# Side-chain changes in a minibinder against a CoA-binding domain-containing protein

The target was a CoA-binding domain-containing protein from Wickerhamomyces.

Target sequence: MSQNPAQFFSKTRQYLVVGASSNPIKFGFRVLHWYCRHSLPVIPINPSSREIHDIQTSDNVHDAWNRIVKSGVNYDGLSISFITPPNVTRDVLQSIKNDDTQLSEKIKGVWFQPGSYDSKVLQLAQELGIGSVLAYGDCILVEGESLLREASDEEAAAKF

Starting binder sequence: DIYDIEEEIIKEAMRYAKKIKNEEDKEEFEKKASKMLIDDSDIEEDLKKSKNLLSMAIRLAKQ

Co-folded model of the target and the binder:
């Protein structure tokens, strides 16, 4: 699947959480909170709320991308966590594939939390050419800190 | 607190799930996890579901 899962993280990456929730018992809340706790720049994707964790939401990935472009901050790309049923995850990836090629080229990583993907979702991620795909067995609440540290170590080593 | 306890149970379930070898068992775990993630519940019911998910992951990982 992914040859280097730590590439999901980068110092210049913008993060999105598709399936973000304001309800603290939902996984979409816990994953968003994880990004906040680690001081990572994150946009929650949720069309039903204007704000979660004091962060302005976007209705969808396309609107989030437009907001990022207008911000003028030069991120190297996007990494997206999915906490949605497989059919919703598929629809989101399909909409990115059907959109302008500029958005699809910016997607550097996808993290499919347990229960959020199936074989069609994984095939779509491959067709989009996404370099870091985390799926079965990988949960950001378990693996995220170690992968974040590994990514930081790799960037430091590359400077030498 | 109860939210932290429930989160730790989920994380442990995910650690065991990485050890599941049988593909049909992996699909069974993912289906149960998906229902748990999207179902509406209170924290007490969600804690019970997370304990059941952990028990399933342990059983499937040992096969």
């Amino acid at each position: 699947m992914s040859q280097n899962p730590a590439q999901f993280f980068s110092k210049t990456r913008q993060y999105l959480v598709v399936g973000a929730s304001s309800n603290p018992i939902k996984f979409g809340f816990r994953v968003l909170h994880w990004y906040c706790r680690h001081s990572l720049p994150v946009i929650p994707i949720n069309p039903s709320s204007r704000e979660i964790h004091d962060i302005q939401t976007s209705d969808n990935v396309h609107d989030a991308w437009n907001r990022i472009v207008k911000s003028g901050v030069n991120y190297d790309g996007l990494s997206i966590s999915f906490i949605t049923p497989p059919n919703v995850t598929r629809d989101v990836l399909q909409s990115i594939k059907n959109d302008d090629t500029q958005l699809s080229e910016k997607i550097k990583g996808v993290w499919f939390q347990p229960g959020s993907y199936d074989s069609k979702v994984l095939q779509l991620a491959q067709e989009l050419g996404i370099g870091s795909v985390l799926a079965y067995g990988d949960c950001i609440l378990v693996e995220g800190e170690s992968l974040l540290r590994e990514a930081s170590d790799e960037e430091a080593a590359a400077k030498f | 607190d109860i939210y932290d306890i429930e989160e730790e149970i989920i994380k442990e379930a995910m650690r065991y799930a990485k050890k599941i070898k049988n593909e049909e068992d992996k699909e069974e775990f993912e289906k149960k996890a998906s229902k748990m993630l999207i179902d509406d519940s209170d924290i007490e019911e969600d804690l019970k579901k997370s304990k059941n998910l952990l028990s399933m992951a342990i059983r499937l990982a040992k096969q």

All structures here were predicted, and every binding outcome was computed from them rather than measured.

## D39E

The change D39E, placed in the starting binder, seemed favorable to predicted binding. Position 39 lay in the loop after the binder's second helix, and both aspartate and glutamate hydrogen-bonded to target K26 through the backbone. The differences appeared nearby, where binder M36 gained a backbone hydrogen bond with target K26 and binder I38 began to pack against target T84.

Glutamate keeps the negative charge but holds it farther from the main chain, which may have let this stretch settle more closely against the target. This mutant became the current lead.

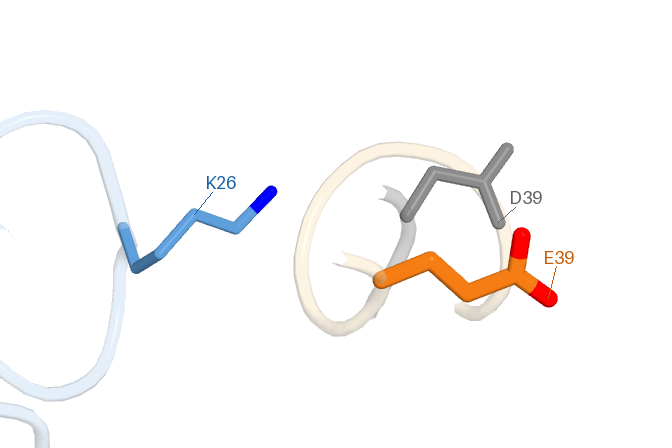
D39E beside target K26, with the old side chain in gray, the new one in orange and target residues in blue. Here and below, any dashes link polar atoms that lie close in one sampled model; the discussion ignores those that don't recur across predictions.

## E30Y

Following E30Y, predicted binding to the target was reduced. In the binder's second helix, E30 had rested against target P114, Y117 and Y136 and formed a hydrogen bond to the backbone of target G115. With tyrosine there, the complex could not be modelled reliably. A carboxylate accepts hydrogen bonds well, and a bulky ring probably could not reproduce its fit against the target loop. E30 was retained.

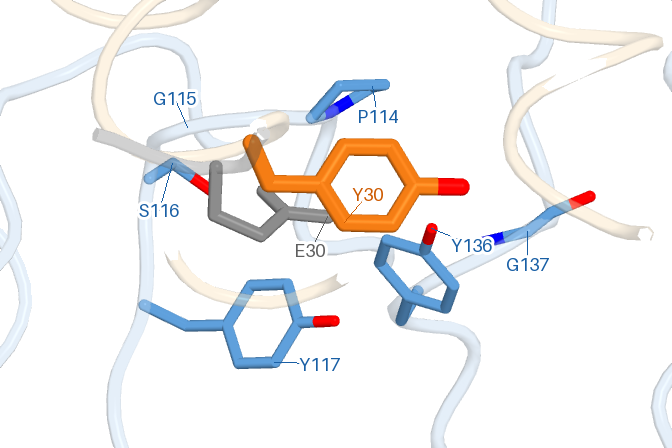
E30Y overlaid on the earlier design's pose, with target P114, G115, Y117 and Y136.

## E39A

Predicted affinity for the E39A mutant went down. Alanine preserved the backbone hydrogen bond to target K26, but binder M36 lost its bond to that lysine and binder I38 lost touch with target T84. These were the very contacts that had arrived with glutamate.

Since aspartate, glutamate and alanine all made the backbone bond, it could not explain their differences. The longer acidic side chain seemed to help by positioning its neighbors, and the current lead kept it.

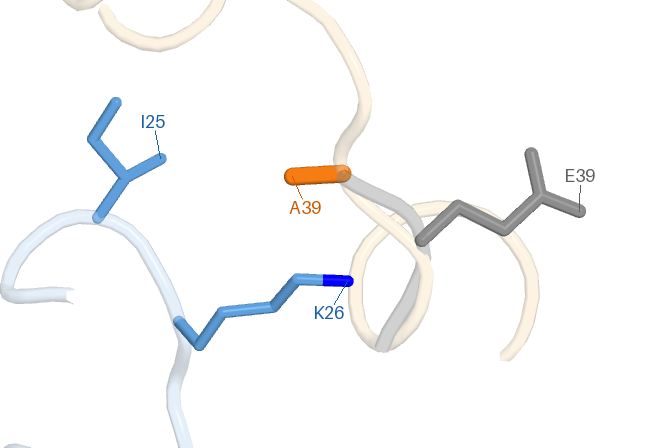
E39A near target I25 and K26.

## F29L

In the presence of F29L, modelled binding appeared diminished. F29, in the binder's second helix, had only grazed target Y136, yet the leucine mutant had no dependable placement on the target. So slight a contact did not explain the result. The ring may have supported the binder's own helical packing, and it stayed in the current lead.

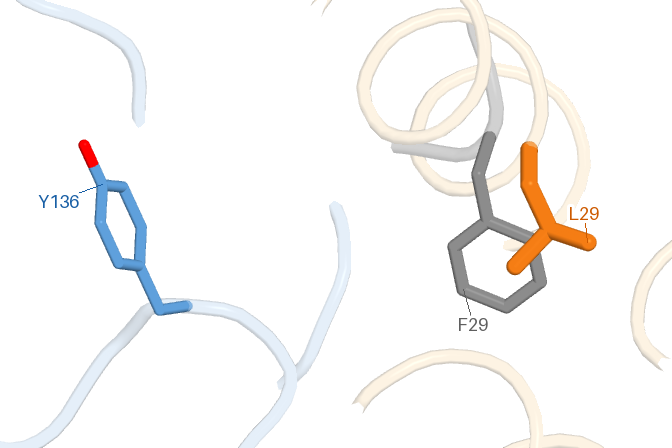
F29L beside target Y136.

## E30R

The change E30R impaired predicted binding. Arginine packed against target Y117 and hydrogen-bonded to its backbone, but gave up glutamate's contacts with target P114, G115 and Y136. Binder A33 also lost target P114, and binder M36 lost its bond to target K26.

Arginine is longer than glutamate and donates hydrogen bonds where glutamate accepts them. Together with the tyrosine result, this suggested that the site favored glutamate's particular size and chemistry. The change was dropped.

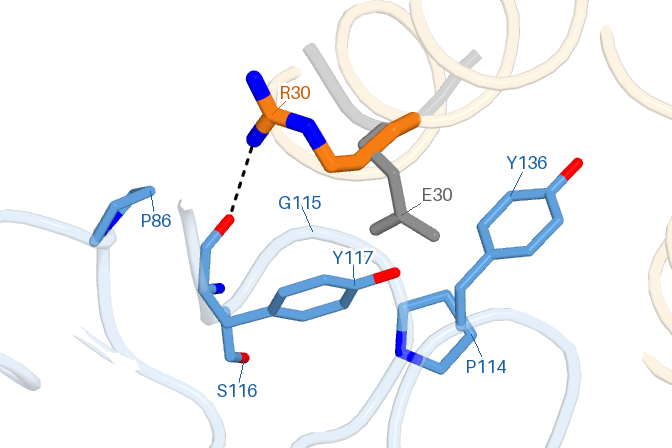
E30R with target P114, G115, Y117 and Y136.

## I20V

Placed in the current lead, I20V seemed inconsequential for predicted binding. This binder loop position made only marginal contact with target Y136, whether it held isoleucine or the slightly smaller valine. Elsewhere, binder I10 lost its packing against target F27 and binder M36 lost its bond to target K26, without an evident cost. Individual contacts could thus come and go while the overall prediction held. The current lead kept I20.

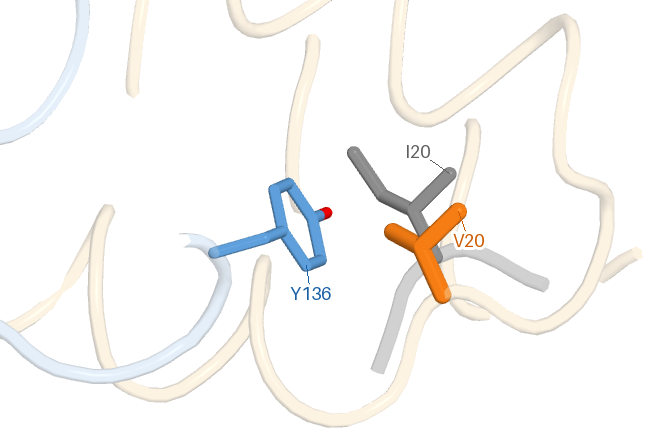
I20V near target Y136.

## R15E

Following R15E, predicted binding was sharply reduced, and the binder's position became uncertain. R15, in the first helix, had lain against target V142. Arginine's long side chain can cover a hydrophobic residue while leaving its charge in water.

Glutamate offered less reach and reversed the charge near target D138 and E143. Repulsion from these acids was a plausible cause, although R15 itself had formed no salt bridge with them. Arginine stayed.

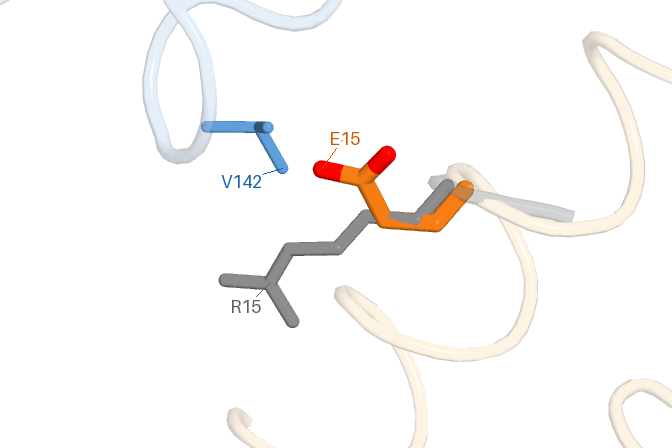
R15E beside target V142.

## M14I and E30D

Predicted affinity for the mutant combining M14I and E30D fell steeply, and no trustworthy complex emerged. M14, in the binder's first helix, had packed against target P114 and C139, while binder E30 had engaged the target loop around G115.

Both changes shortened a side chain. Isoleucine branches close to the backbone and might not reach as far as methionine, and aspartate might leave its carboxylate short of target G115. Their effects could not be separated, and neither was carried forward.

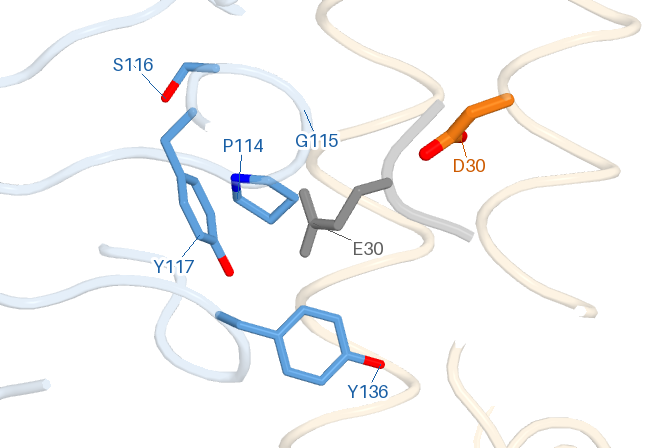
E30D overlaid on the earlier design's pose, with target P114, G115, Y117 and Y136.

## K18H

With K18H present, predicted binding appeared weaker. K18, in the binder's first helix, had packed against target G137 and formed salt bridges with target D138 and E143. The histidine mutant could not be placed with confidence. Histidine is shorter and mostly uncharged at neutral pH, so it was probably a poor partner for this acidic patch. The current lead retained lysine.

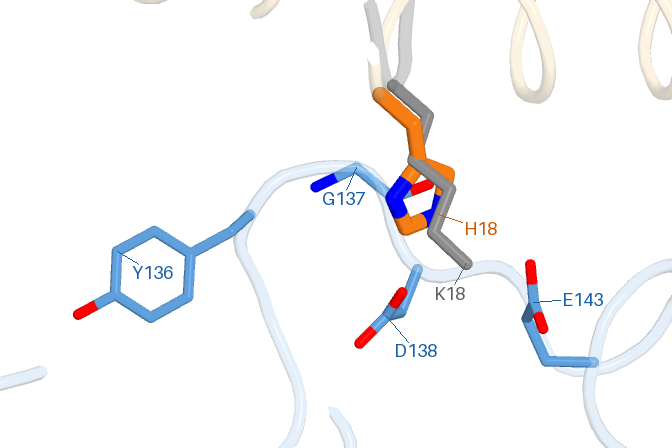
K18H with target G137, D138 and E143.

## E7Q and K26R

Together, the binder changes E7Q and K26R impaired predicted binding and left the binding mode unresolved. E7, in the first helix, had packed against target R30 and L141 and formed a salt bridge with that arginine. The binder's own K26, in its second helix, had rested on target Y136.

Glutamine removed the charge needed for the salt bridge, while arginine kept a positive charge but enlarged the tip of the side chain. This mutant alone could not show which mattered, and both changes were set aside.

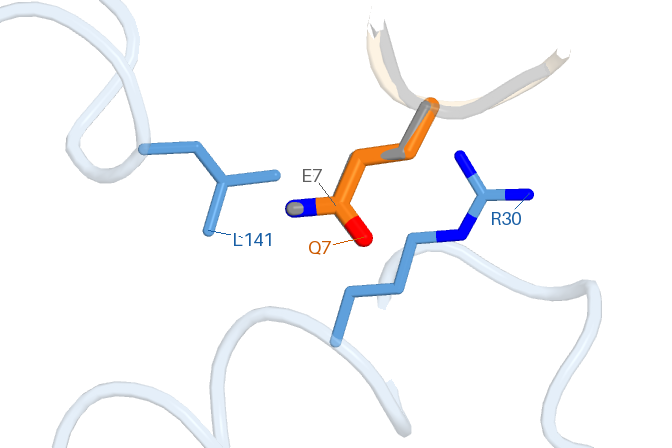
E7Q beside target R30 and L141.

## I38F

The change I38F seemed to favor predicted binding. At the end of the binder's second helix, isoleucine had covered target T84 and P85. Phenylalanine kept those contacts and also reached target I83, so its broad ring probably covered this largely nonpolar loop more fully.

Binder D40 gained a salt bridge with target K26, while binder A33 lost target P114 and binder M36 lost its bond to target K26. The gains apparently outweighed the losses, and this mutant became the current lead.

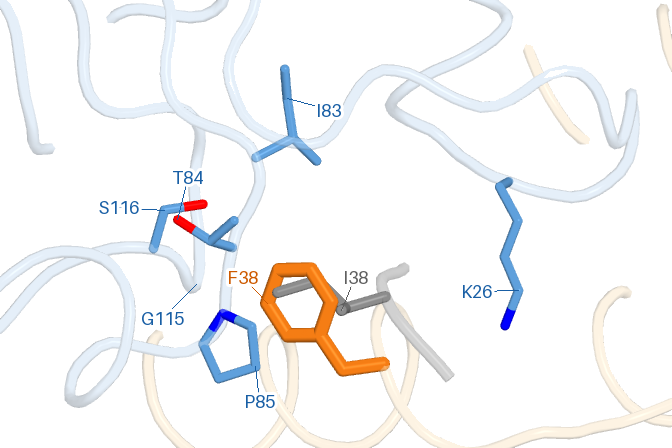
I38F against target I83, T84 and P85.

## Y3Q and E6D

Following Y3Q and E6D, predicted binding was essentially unaltered. Both lay near the start of the binder's first helix. Y3 had packed against target P24 and I25, whereas glutamine kept I25 and added a backbone hydrogen bond with target R30. Aspartate at position 6 preserved the salt bridge to target R30.

The mutant also lost the contacts of binder I10, D40 and D46 with target F27, K26 and I25, respectively. This end of the helix seemed tolerant, although opposing effects could have cancelled. The current lead was unchanged.

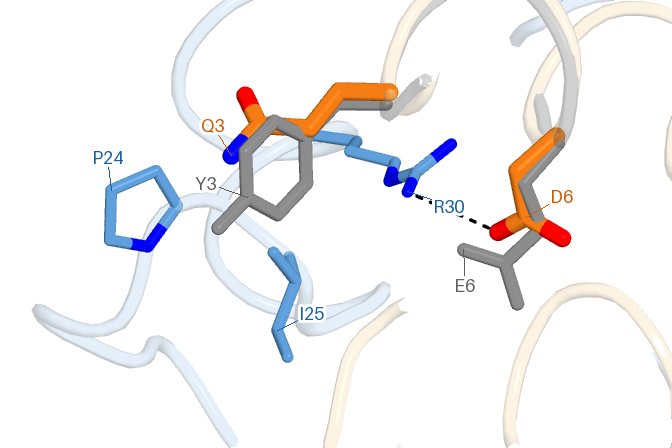
Y3Q and E6D with target P24, I25 and R30.

## E7Q and F38I

Predicted affinity for the mutant carrying E7Q and F38I dropped greatly, with no reliable arrangement of the complex. Binder E7 had been packing against target R30 and L141, and binder F38 against target I83, T84 and P85.

F38I undid a favorable change, which likely accounted for part of the drop. However, the previous lead had held a defined position with I38, and this mutant differed from it only by E7Q. That comparison suggested that the charge at position 7 mattered too. Neither change was kept.

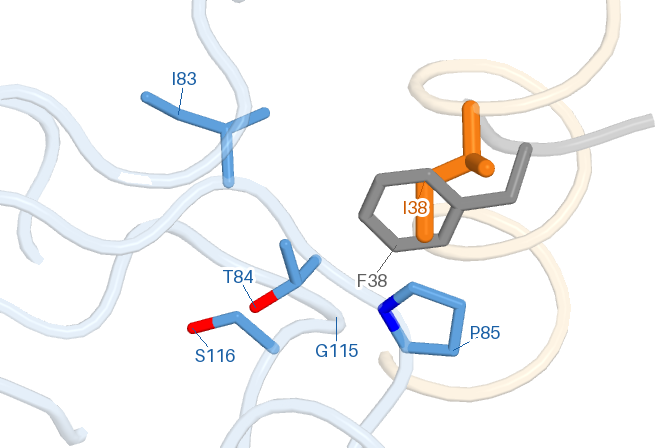
F38I beside target I83, T84 and P85.

## E7D and D42Y

In the presence of E7D and D42Y, modelled binding appeared greatly diminished, and the binder could not be positioned reliably. Aspartate kept the charge at position 7 but may have lacked the length to lie against target R30 and L141. D42, in a binder loop, had only brushed target I25, and tyrosine there might have crowded the target or disturbed the loop. Either change could have been responsible, and both were discarded.

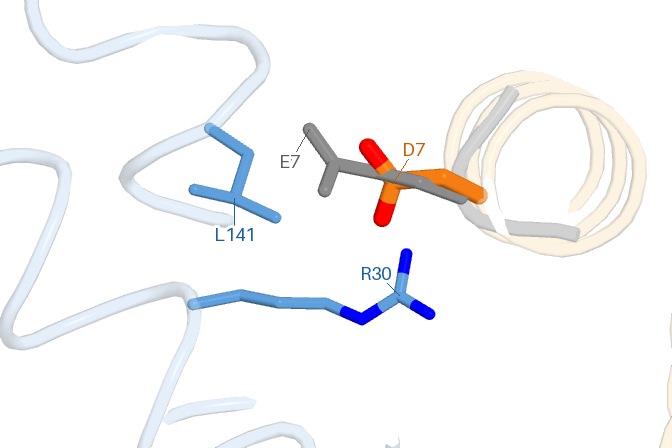
E7D near target R30 and L141.

## K11F

The change K11F severely impaired predicted binding. In the binder's first helix, lysine had packed against target L141 and V142, and phenylalanine touched the same residues. The losses came elsewhere: binder Y3 left target P24, binder E7 left target L141, and binder D40 lost its salt bridge with target K26.

A rigid ring may have shifted the helix where a flexible lysine could adapt, though the contacts did not fully explain so large a drop. Hydrophobic neighbors were no guarantee that a more hydrophobic residue would help. K11 remained.

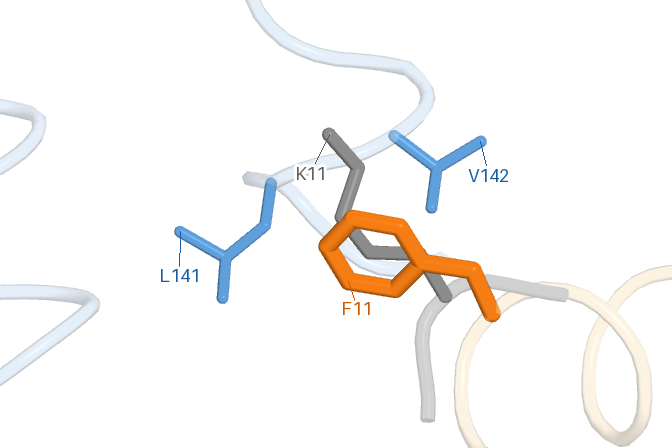
K11F against target L141 and V142.

## L37I

Introduced into the current lead, L37I appeared favorable to predicted binding. Leucine, in the binder's second helix, had packed against target F27, whereas isoleucine packed against target P114. The two are equal in size and similarly nonpolar, so the benefit presumably came from shape, with the branch nearer the backbone fitting better between these target residues. The mutant became the current lead.

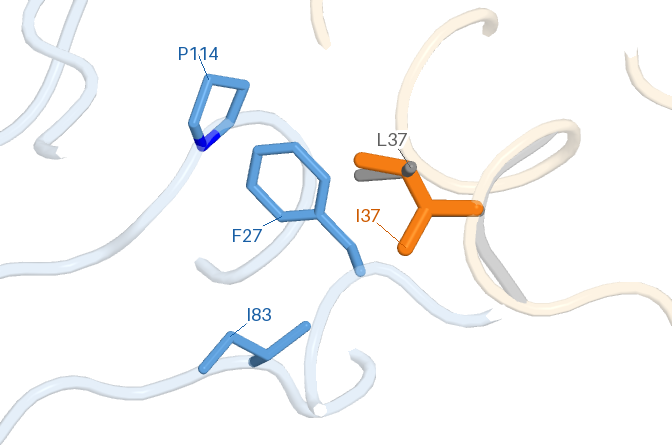
L37I among target F27, I83 and P114.

## M14F and A33V

Following M14F and A33V, predicted binding was enhanced. Phenylalanine at binder position 14 kept methionine's contacts with target P114 and C139 and added target F27. In the second helix, alanine had scarcely reached target P114 and G115, but valine packed against both.

Binder R15 regained target V142, and binder I37 gained a backbone hydrogen bond with target K26. Meanwhile, binder Y3 and A17 lost backbone bonds with target R30 and Y136, respectively, and binder E7 lost target L141. Fuller nonpolar packing around target P114 was a likely explanation, but neither change could be credited alone. Both were carried forward.

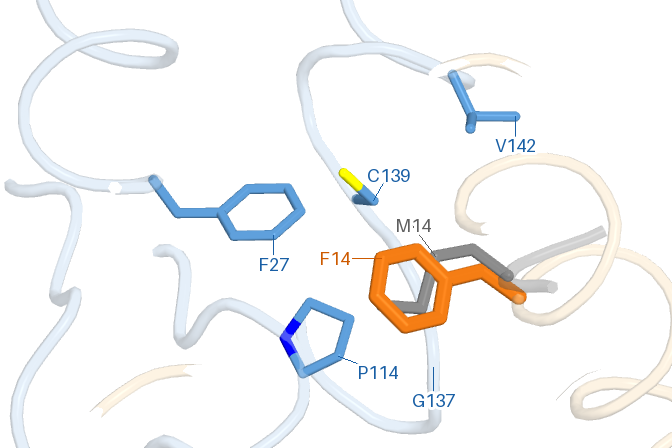
M14F with target F27, P114 and C139.

## The final design

The best design overall combined M14F, A33V, L37I, I38F and D39E. Its predicted binding was far better than that of the starting binder, and its interface was modelled with confidence.

Final binder sequence: DIYDIEEEIIKEAFRYAKKIKNEEDKEEFEKKVSKMIFEDSDIEEDLKKSKNLLSMAIRLAKQ

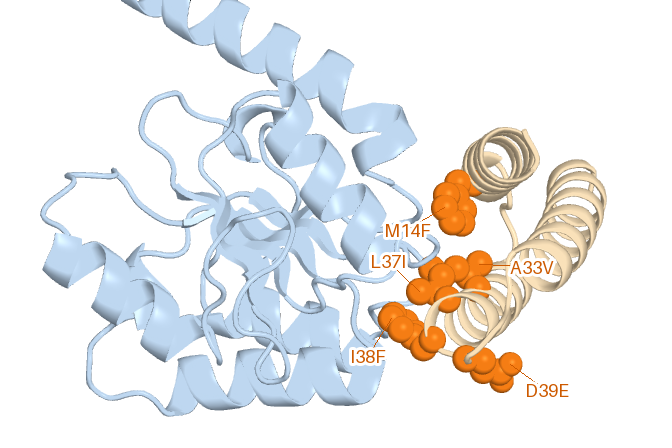
The whole final complex, with the target in pale blue, the binder in pale orange and the side chains that differ from the start as orange spheres.

## What the predictions favored against this target

The predictions favored a well-filled nonpolar center. Binder F14, V33 and I37, together with I10, covered the surface formed by target F27, P114, G115 and C139, although F14 and V33 were tested only as a pair. An aromatic ring at binder position 38 suited the target loop from I83 to P85.

Around that center, the models preferred polar side chains of suitable charge and reach. Acidic binder residues at 6 and 7 faced target R30, while binder K18 met target D138 and E143, and the long, flexible binder K11 and R15 lay over the target helix at L141 and V142. Glutamate was preferred at binder position 30, against target G115 and Y117, and at 39, beside target K26.

The predictions argued against an acid at binder position 15, histidine at 18, phenylalanine at 11, tyrosine or arginine at 30, and alanine at 39. They also disfavored leucine in place of binder F29, despite its minimal contact, and every mutant that replaced binder E7, though always alongside another change. Added bulk was favored where it extended nonpolar packing, but not where it replaced a long charged side chain.